# A nanobody against a helical face of a nucleotide pyrophosphohydrolase

A tyrosine sits amid the charges of this helical site, with a pair of aspartates a turn to one side and an arginine a turn to the other. The target is a nucleotide pyrophosphohydrolase from an Acidobacteriota bacterium, possibly just one domain of it, and the binder is a 123-residue nanobody. All structures and binding changes here are computed by a model, not measured.

Target sequence: MKKQHSSHSHSTRSSSASWHSLYQAALFETDRELILARIAEAEKAILDRVKELFGVNSDHIEEDQILDDALYALRALRNCVVSEANAA

Starting nanobody: QVQLVESGGGLVQAGGSLRLSCAASGRRVSRKDFGWFRQAPGKERESVAAISYDGGSTHYADSVKGRFTISRDNSKNTVYLQMNSLKPEDTAVYYCAAGYGGTYWSEDYFAYWGQGTQVTVSS

Co-folded model of the target and the binder:
Amino acid sequence: MKKQHSSHSHSTRSSSASWHSLYQAALFETDRELILARIAEAEKAILDRVKELFGVNSDHIEEDQILDDALYALRALRNCVVSEANAA
Amino acid sequence: QVQLVESGGGLVQAGGSLRLSCAASGRRVSRKDFGWFRQAPGKERESVAAISYDGGSTHYADSVKGRFTISRDNSKNTVYLQMNSLKPEDTAVYYCAAGYGGTYWSEDYFAYWGQGTQVTVSS
Repeated sequence: MKKQHSSHSHSTRSSSASWHSLYQAALFETDRELILARIAEAEKAILDRVKELFGVNSDHIEEDQILDDALYALRALRNCVVSEANAA
Repeated sequence: QVQLVESGGGLVQAGGSLRLSCAASGRRVSRKDFGWFRQAPGKERESVAAISYDGGSTHYADSVKGRFTISRDNSKNTVYLQMNSLKPEDTAVYYCAAGYGGTYWSEDYFAYWGQGTQVTVSS
């Protein structure tokens, strides 16, 4: 029996949560060879979520703020990582 | 929600100048990086210039370096594109865009877009 017979629930929930997981992965990444890739993955997922919300007519103020704060934090992290590499 | 409104486009002779403005409104617009993009008929949209949220970093397409200058005034939430020495090849619809571009100034990093303003440079 395949492990995927209940995947319908996973797909929907996984899509909704994936930017959070990628965001945390970028924040916790300590490997200097990987961190820029983690940041880029998180930024893409968050930007895709922002675009999804453009078509939503209901109130999503809280999520908009969370996504904006996450993008802001990732830009700051990327700038720090790039600055450290250049200084070294 | 962020809204961007471009203005300042028009018809100008080659060698002339125009200044485009992008009025931004909405949440935390002062945190955003801004870019100008353009699309000529039958061509892909291309990056023209970009400026970081604090004005400390700018990027220019090779085709416009030395002729165009991007600037911003965070007290007015407005971004400008000064276009000098205009050429017929600069004819396009110019779009303002906002996002978190950082060191990557591709349109993929810009989530919010204006409707565009037409710039026509006659020979």

Residues are numbered sequentially, without an antibody numbering scheme. The tyrosine is target Y72, flanked by D68, D69 and R75. Each variant is built on the best design so far, called the template, and compared with it. Every replacement is in the binder.

## The binding loops and the helical face

Problem: In CDR3, binder G101 grazes target R78 and binder Y109 rests against target E43. True or false: G101R/Y109F changes predicted binding very little.

Solution: False; predicted binding deteriorates sharply, and the model cannot place the binder with confidence. An arginine near target R78 may be repelled, but the two replacements cannot be judged separately.

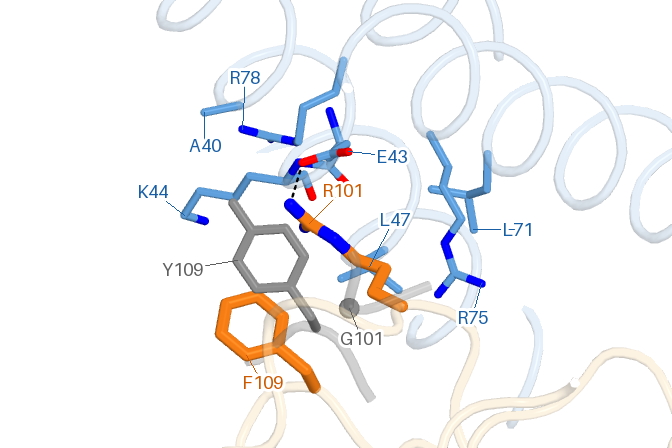
G101R/Y109F near target E43, R75 and R78, with old side chains gray, new ones orange and target residues blue. Each close-up shows one of several predicted models, with close polar atoms joined by dashes; the text counts only contacts that most of the models share.

Problem: Binder R27, in CDR1, has no stable contact with the target. Does R27T give better predicted affinity than the template has?

Solution: No, far poorer predicted affinity, with no reliable pose. The contacts do not explain this loss.

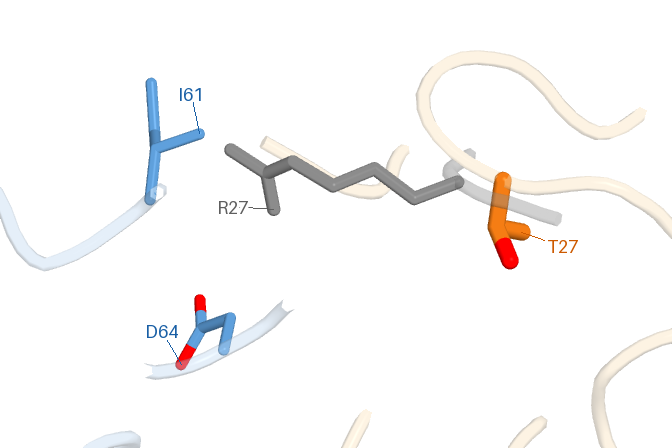
R27T with target I61 and D64.

Problem: Binder A111, in CDR3, only brushes target L47, V50 and F54. Which is predicted to bind more tightly, the A111L variant or the template?

Solution: The variant, which becomes the template. L111 packs against target K51 and F54, probably filling greasy space that alanine leaves empty. The pose shifts, bringing binder R28 onto target Q65 and D68, while binder Y100 stops packing on D68 and Y72.

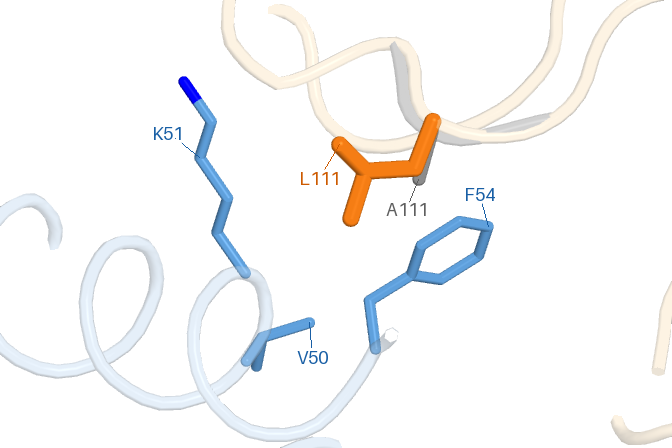
A111L with target V50, K51 and F54, the old binder overlaid on the new pose.

## Around target Y72, R75 and F54

Problem: Binder Y53, in CDR2, lies against target Y72 and R75. Binder Y100 and Y109 both touch target L47; Y100 also packs on L71 and hydrogen-bonds to D68, while Y109 hydrogen-bonds to D48. What does Y53L/Y100S/Y109T do to the predicted interaction?

Solution: It loosens it greatly. L53 keeps the old partners and S100 still reaches D68 and L71, but T109 hardly meets L47, and the shifted pose costs binder R28 its contacts. Together, the smaller side chains probably cover too little surface.

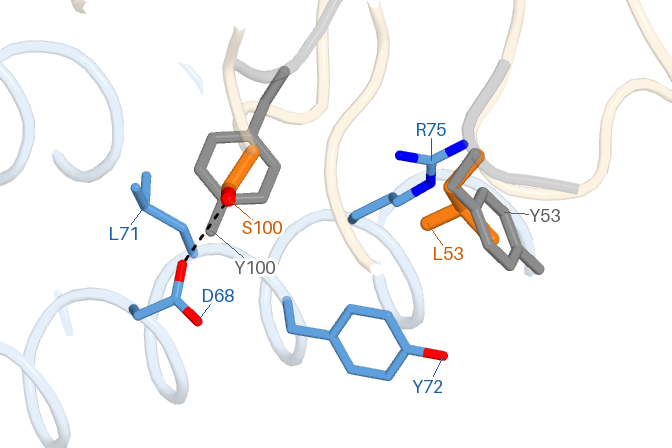
Y53L and Y100S with target D68, L71, Y72 and R75, the old binder overlaid on the new pose.

Problem: Binder D33 forms a salt bridge with target R75, binder Y53 packs on Y72 and R75, and binder L111 on K51 and F54. True or false: D33Y/Y53W/L111I leaves predicted binding nearly unchanged.

Solution: False; predicted binding falls steeply and no dependable pose emerges. Trading R75's acidic partner for a ring, next to an enlarged residue 53, is one plausible cause.

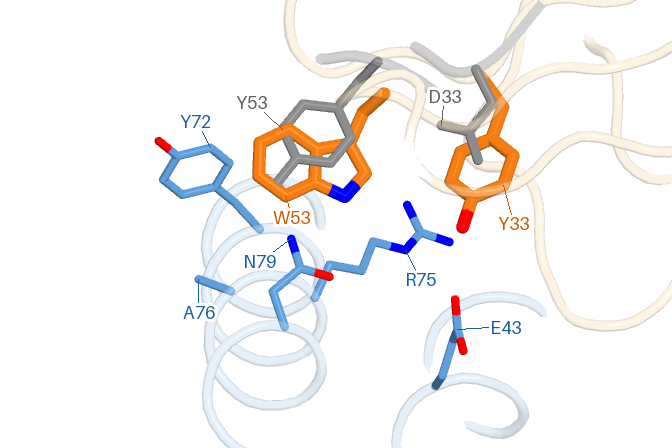
D33Y and Y53W near target Y72, R75 and N79.

Problem: Binder Y53 contacts target Y72 and R75, binder D54 skims N79, and binder L111 contacts K51 and F54. Does Y53D/D54T/L111F improve predicted affinity?

Solution: No, predicted affinity is poorer. D53 pairs with R75 and F111 adds V50, but T54 holds nothing steadily. Binder R31 and Y109 lose hydrogen bonds, and binder R28 stops packing on D68. These losses, with the missing ring at 53, may outweigh the gains.

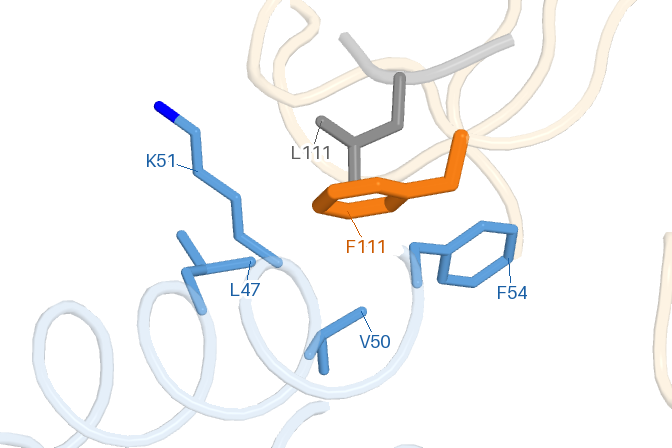
L111F with target L47, V50, K51 and F54.

## CDR1 and the aspartate pair

Problem: Binder R31 forms salt bridges with target D68 and D69, packs on Y72 and makes a backbone hydrogen bond to R75. Which is expected to bind more tightly, the R31E variant or the template?

Solution: Neither; they are predicted to be about equivalent, so the template stays. E31 keeps the Y72 and R75 contacts. In a shifted pose, binder R28 lets go, but binder R27 pairs with D69 and binder Y100 packs on D68 and Y72, which may offset the lost salt bridges.

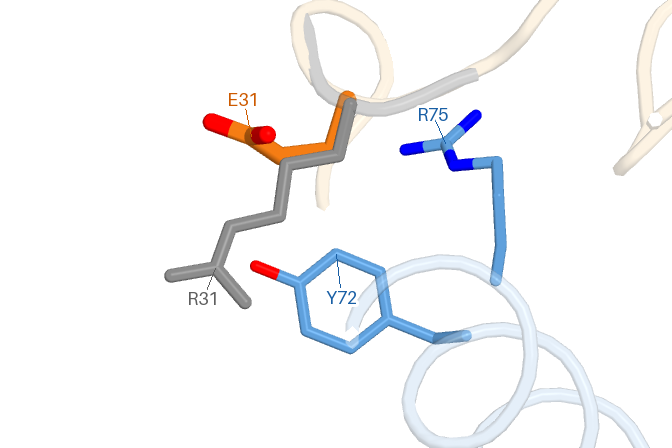
R31E with target Y72 and R75, the old binder overlaid on the new pose.

Problem: Binder R31 has those same contacts, binder K32 only grazes target D68, and binder G101 has no steady partner. What does R31E/K32Y/G101T do to the predicted interaction?

Solution: It tightens it, and all three replacements carry forward. E31 adds a salt bridge to R75, Y32 packs on D68 and hydrogen-bonds to it, and T101 stays unengaged. The pose shifts, pairing binder R27 with D69 and moving binder R28 onto Y72. Since R31E alone is neutral, Y32 is an appealing explanation, though no variant isolates it.

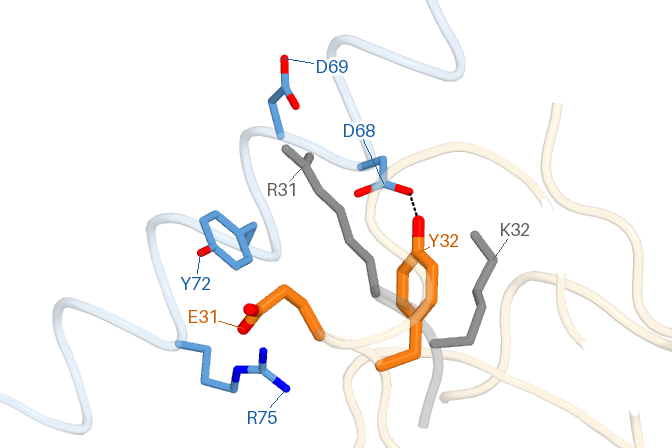
R31E and K32Y with target D68, D69, Y72 and R75.

Problem: Binder R27 pairs with target D69. Binder Y32 and Y100 both pack on and hydrogen-bond to D68, and Y100 also covers L71, Y72 and R75. True or false: R27Y/Y32N/Y100E has little effect on predicted binding.

Solution: False; predicted binding is far weaker, and the pose becomes uncertain. Removing a positive charge and adding a negative one probably suits the aspartates badly, and the rings beside D68 vanish too.

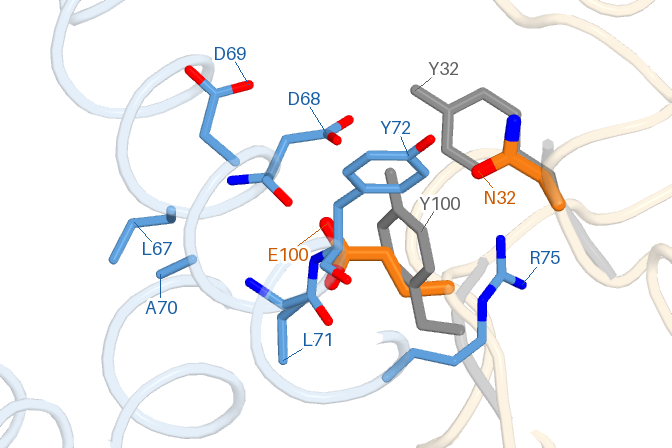
Y32N and Y100E near target D68, D69, L71 and Y72, the variant overlaid on the template's pose.

## CDR3 beside target D68 and L71

Problem: In the present pose, binder L111 nestles against target V50, D68 and L71. Does L111F give better predicted affinity?

Solution: No, much poorer predicted affinity. F111 keeps those neighbours and adds L67, so the contacts alone do not explain the drop. A rigid ring may fit less comfortably than leucine.

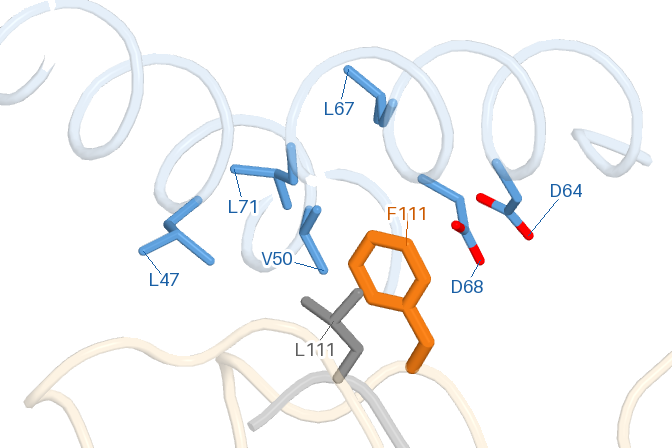
L111F with target V50, L67, D68 and L71.

Problem: Next to L111 and its contacts with target V50, D68 and L71, binder Y112 hydrogen-bonds to D68. Which is modelled to bind more tightly, the L111F/Y112Q variant or the template?

Solution: The template, by a wide predicted margin. F111 touches only D68, Q112 finds no lasting partner, and binder Y32 stops packing on D68. L111F already fares badly alone, so the cost of Y112Q is unclear.

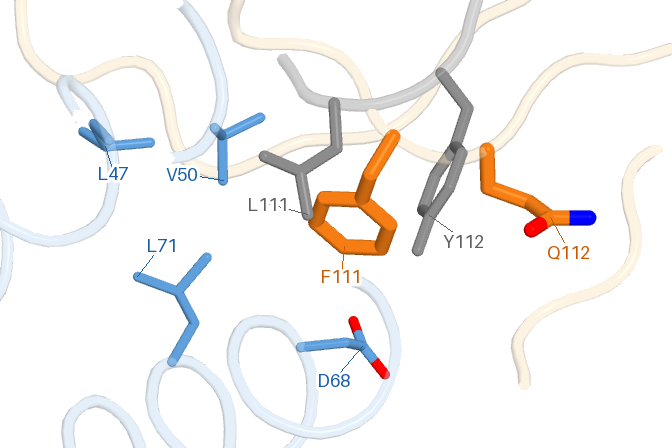
L111F/Y112Q near target V50, D68 and L71.

Problem: Binder Y32 and Y100 both hydrogen-bond to target D68 and pack against it, with Y100 extending over L71, Y72 and R75. What does Y32R/Y100D do to the predicted interaction?

Solution: It loosens it severely. R32 and binder R27 form salt bridges with D68, but D100 puts a negative charge close to that aspartate, and binder Y112 loses its hydrogen bond. Repulsion and lost aromatic packing likely outweigh the new pairings.

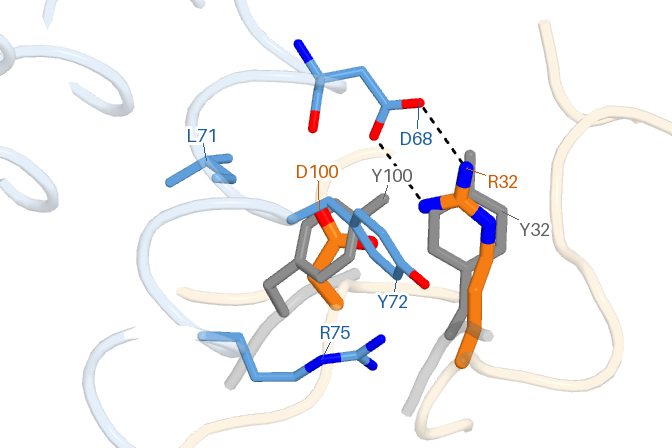
Y32R/Y100D with target D68, L71, Y72 and R75.

## From target E43 across to D69

Problem: Binder F34, in CDR1, makes no steady target contact, and binder Y109 leans on target L47. True or false: F34Y/Y109R barely alters predicted binding.

Solution: False; predicted binding improves, and this variant becomes the template. R109 keeps the L47 packing and forms a salt bridge with target E43, although binder D108 parts from K51 and binder L111 from V50. Arginine's long stem and charged tip seem to suit this spot, but Y34, still out of contact, could help indirectly.

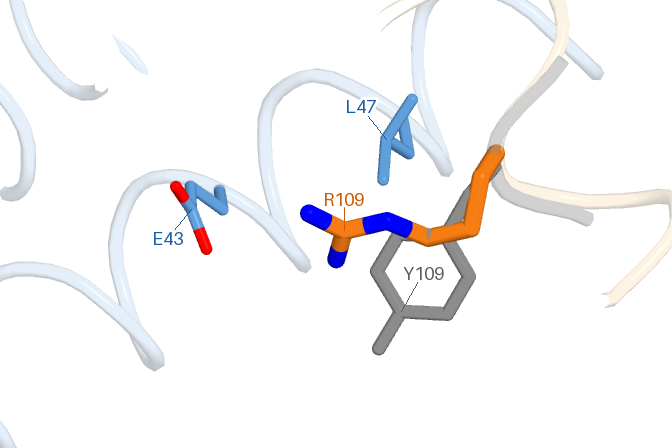
Y109R with target E43 and L47.

Problem: Binder L111 now packs on target D68 and L71. Does L111R raise predicted affinity?

Solution: No, it is predicted to be far poorer. R111 reaches V50 and forms salt bridges with D64 and D68, but the pose shifts, and binder R28 and Y100 lose their salt bridge and hydrogen bond to D68. The new arginine may be competing for an aspartate that already has partners.

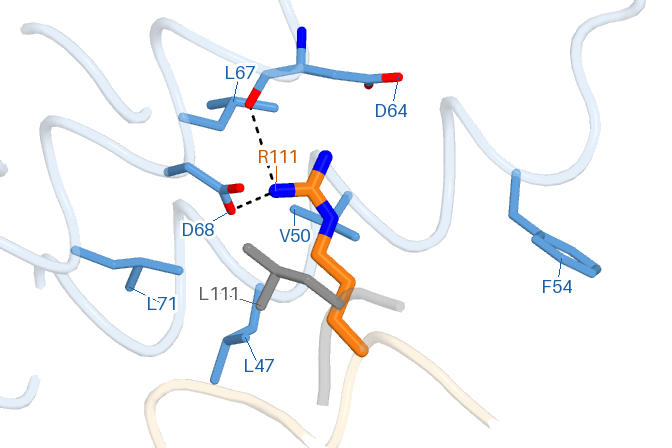
L111R with target V50, D64, D68 and L71.

Problem: Binder E31 packs on target Y72 and makes a backbone hydrogen bond to R75, while binder Y32 holds D68. Which is predicted to bind more tightly, the E31R/Y32K variant or the template?

Solution: The template, by a long way in the prediction. R31 regains its salt bridges with D68 and D69, but K32 scarcely reaches D68 and binder L111 slips off it. Given the earlier neutral exchange at 31, losing Y32 is the likelier cause, though the pair may act together.

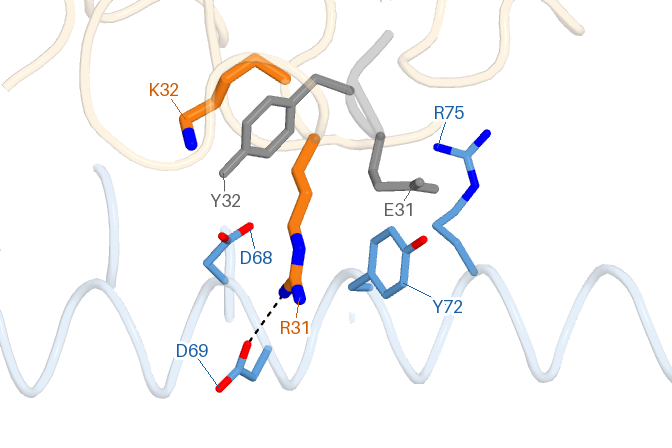
E31R/Y32K with target D68, D69, Y72 and R75.

Problem: Binder Y100 spans target D68, L71, Y72 and R75, hydrogen-bonding to D68. What does Y100P do to the predicted interaction?

Solution: It loosens it drastically. P100 touches only L71. Binder E31 leaves Y72, and binder D33 and Y53 leave R75, while binder E107 and D108 settle against F54. The tyrosine appears to support the surrounding interface, and proline may also distort the loop.

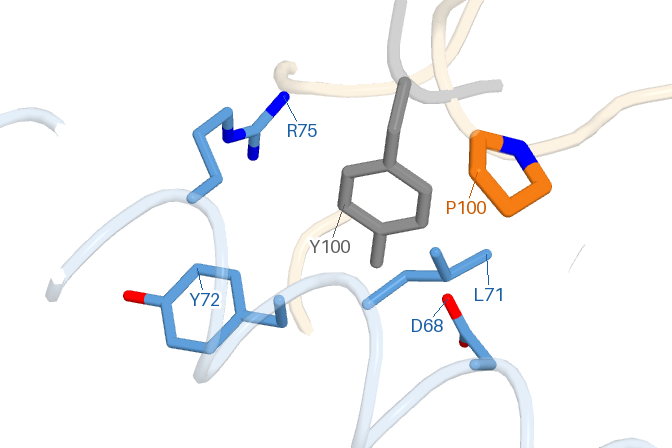
Y100P with target D68, L71, Y72 and R75.

Problem: Binder R28 forms salt bridges with target D68 and D69 and lies against Y72. True or false: R28H changes predicted binding very little.

Solution: False; predicted binding deteriorates. H28 only brushes the aspartates, though binder L111 regains V50. Shorter and mostly uncharged, histidine probably cannot stand in for arginine here.

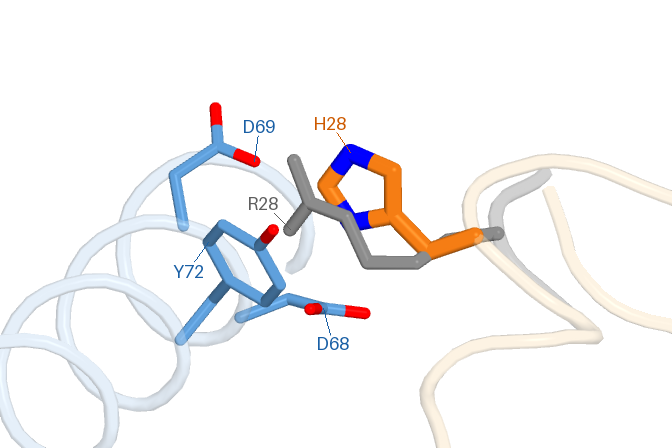
R28H with target D68, D69 and Y72.

## The interface as a whole

The best design carries R31E/K32Y/F34Y/G101T/Y109R/A111L. It is predicted to bind far better than the starting nanobody, with a confidently modelled interface.

Final nanobody: QVQLVESGGGLVQAGGSLRLSCAASGRRVSEYDYGWFRQAPGKERESVAAISYDGGSTHYADSVKGRFTISRDNSKNTVYLQMNSLKPEDTAVYYCAAGYTGTYWSEDRFLYWGQGTQVTVSS

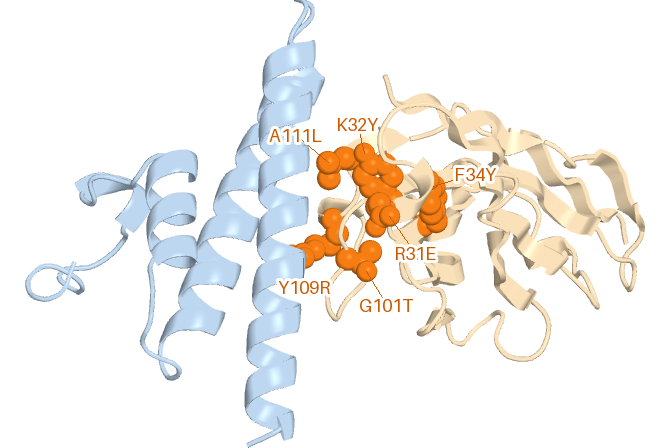
The final complex, with the target pale blue, the binder pale orange and side chains that differ from the start as orange spheres.

The predictions favor an interface centered on target D68, ringed by hydrogen-bonding tyrosines at binder 32, 100 and 112, with Y100 also covering L71, Y72 and R75. Arginines at binder 27 and 28 meet the aspartate pair. Binder D33 and Y53 attend to target R75, and position 31 can pack on Y72 with either charge. Leucine is the preferred side chain of those tried at binder 111, and arginine at 109 suits target E43 and L47.

The predictions disfavor small or acidic side chains at binder 100, phenylalanine or arginine at 111, and giving up the arginines at 27 and 28. Added salt bridges do not appear to pay when they come at the expense of the packing and hydrogen bonds around target D68.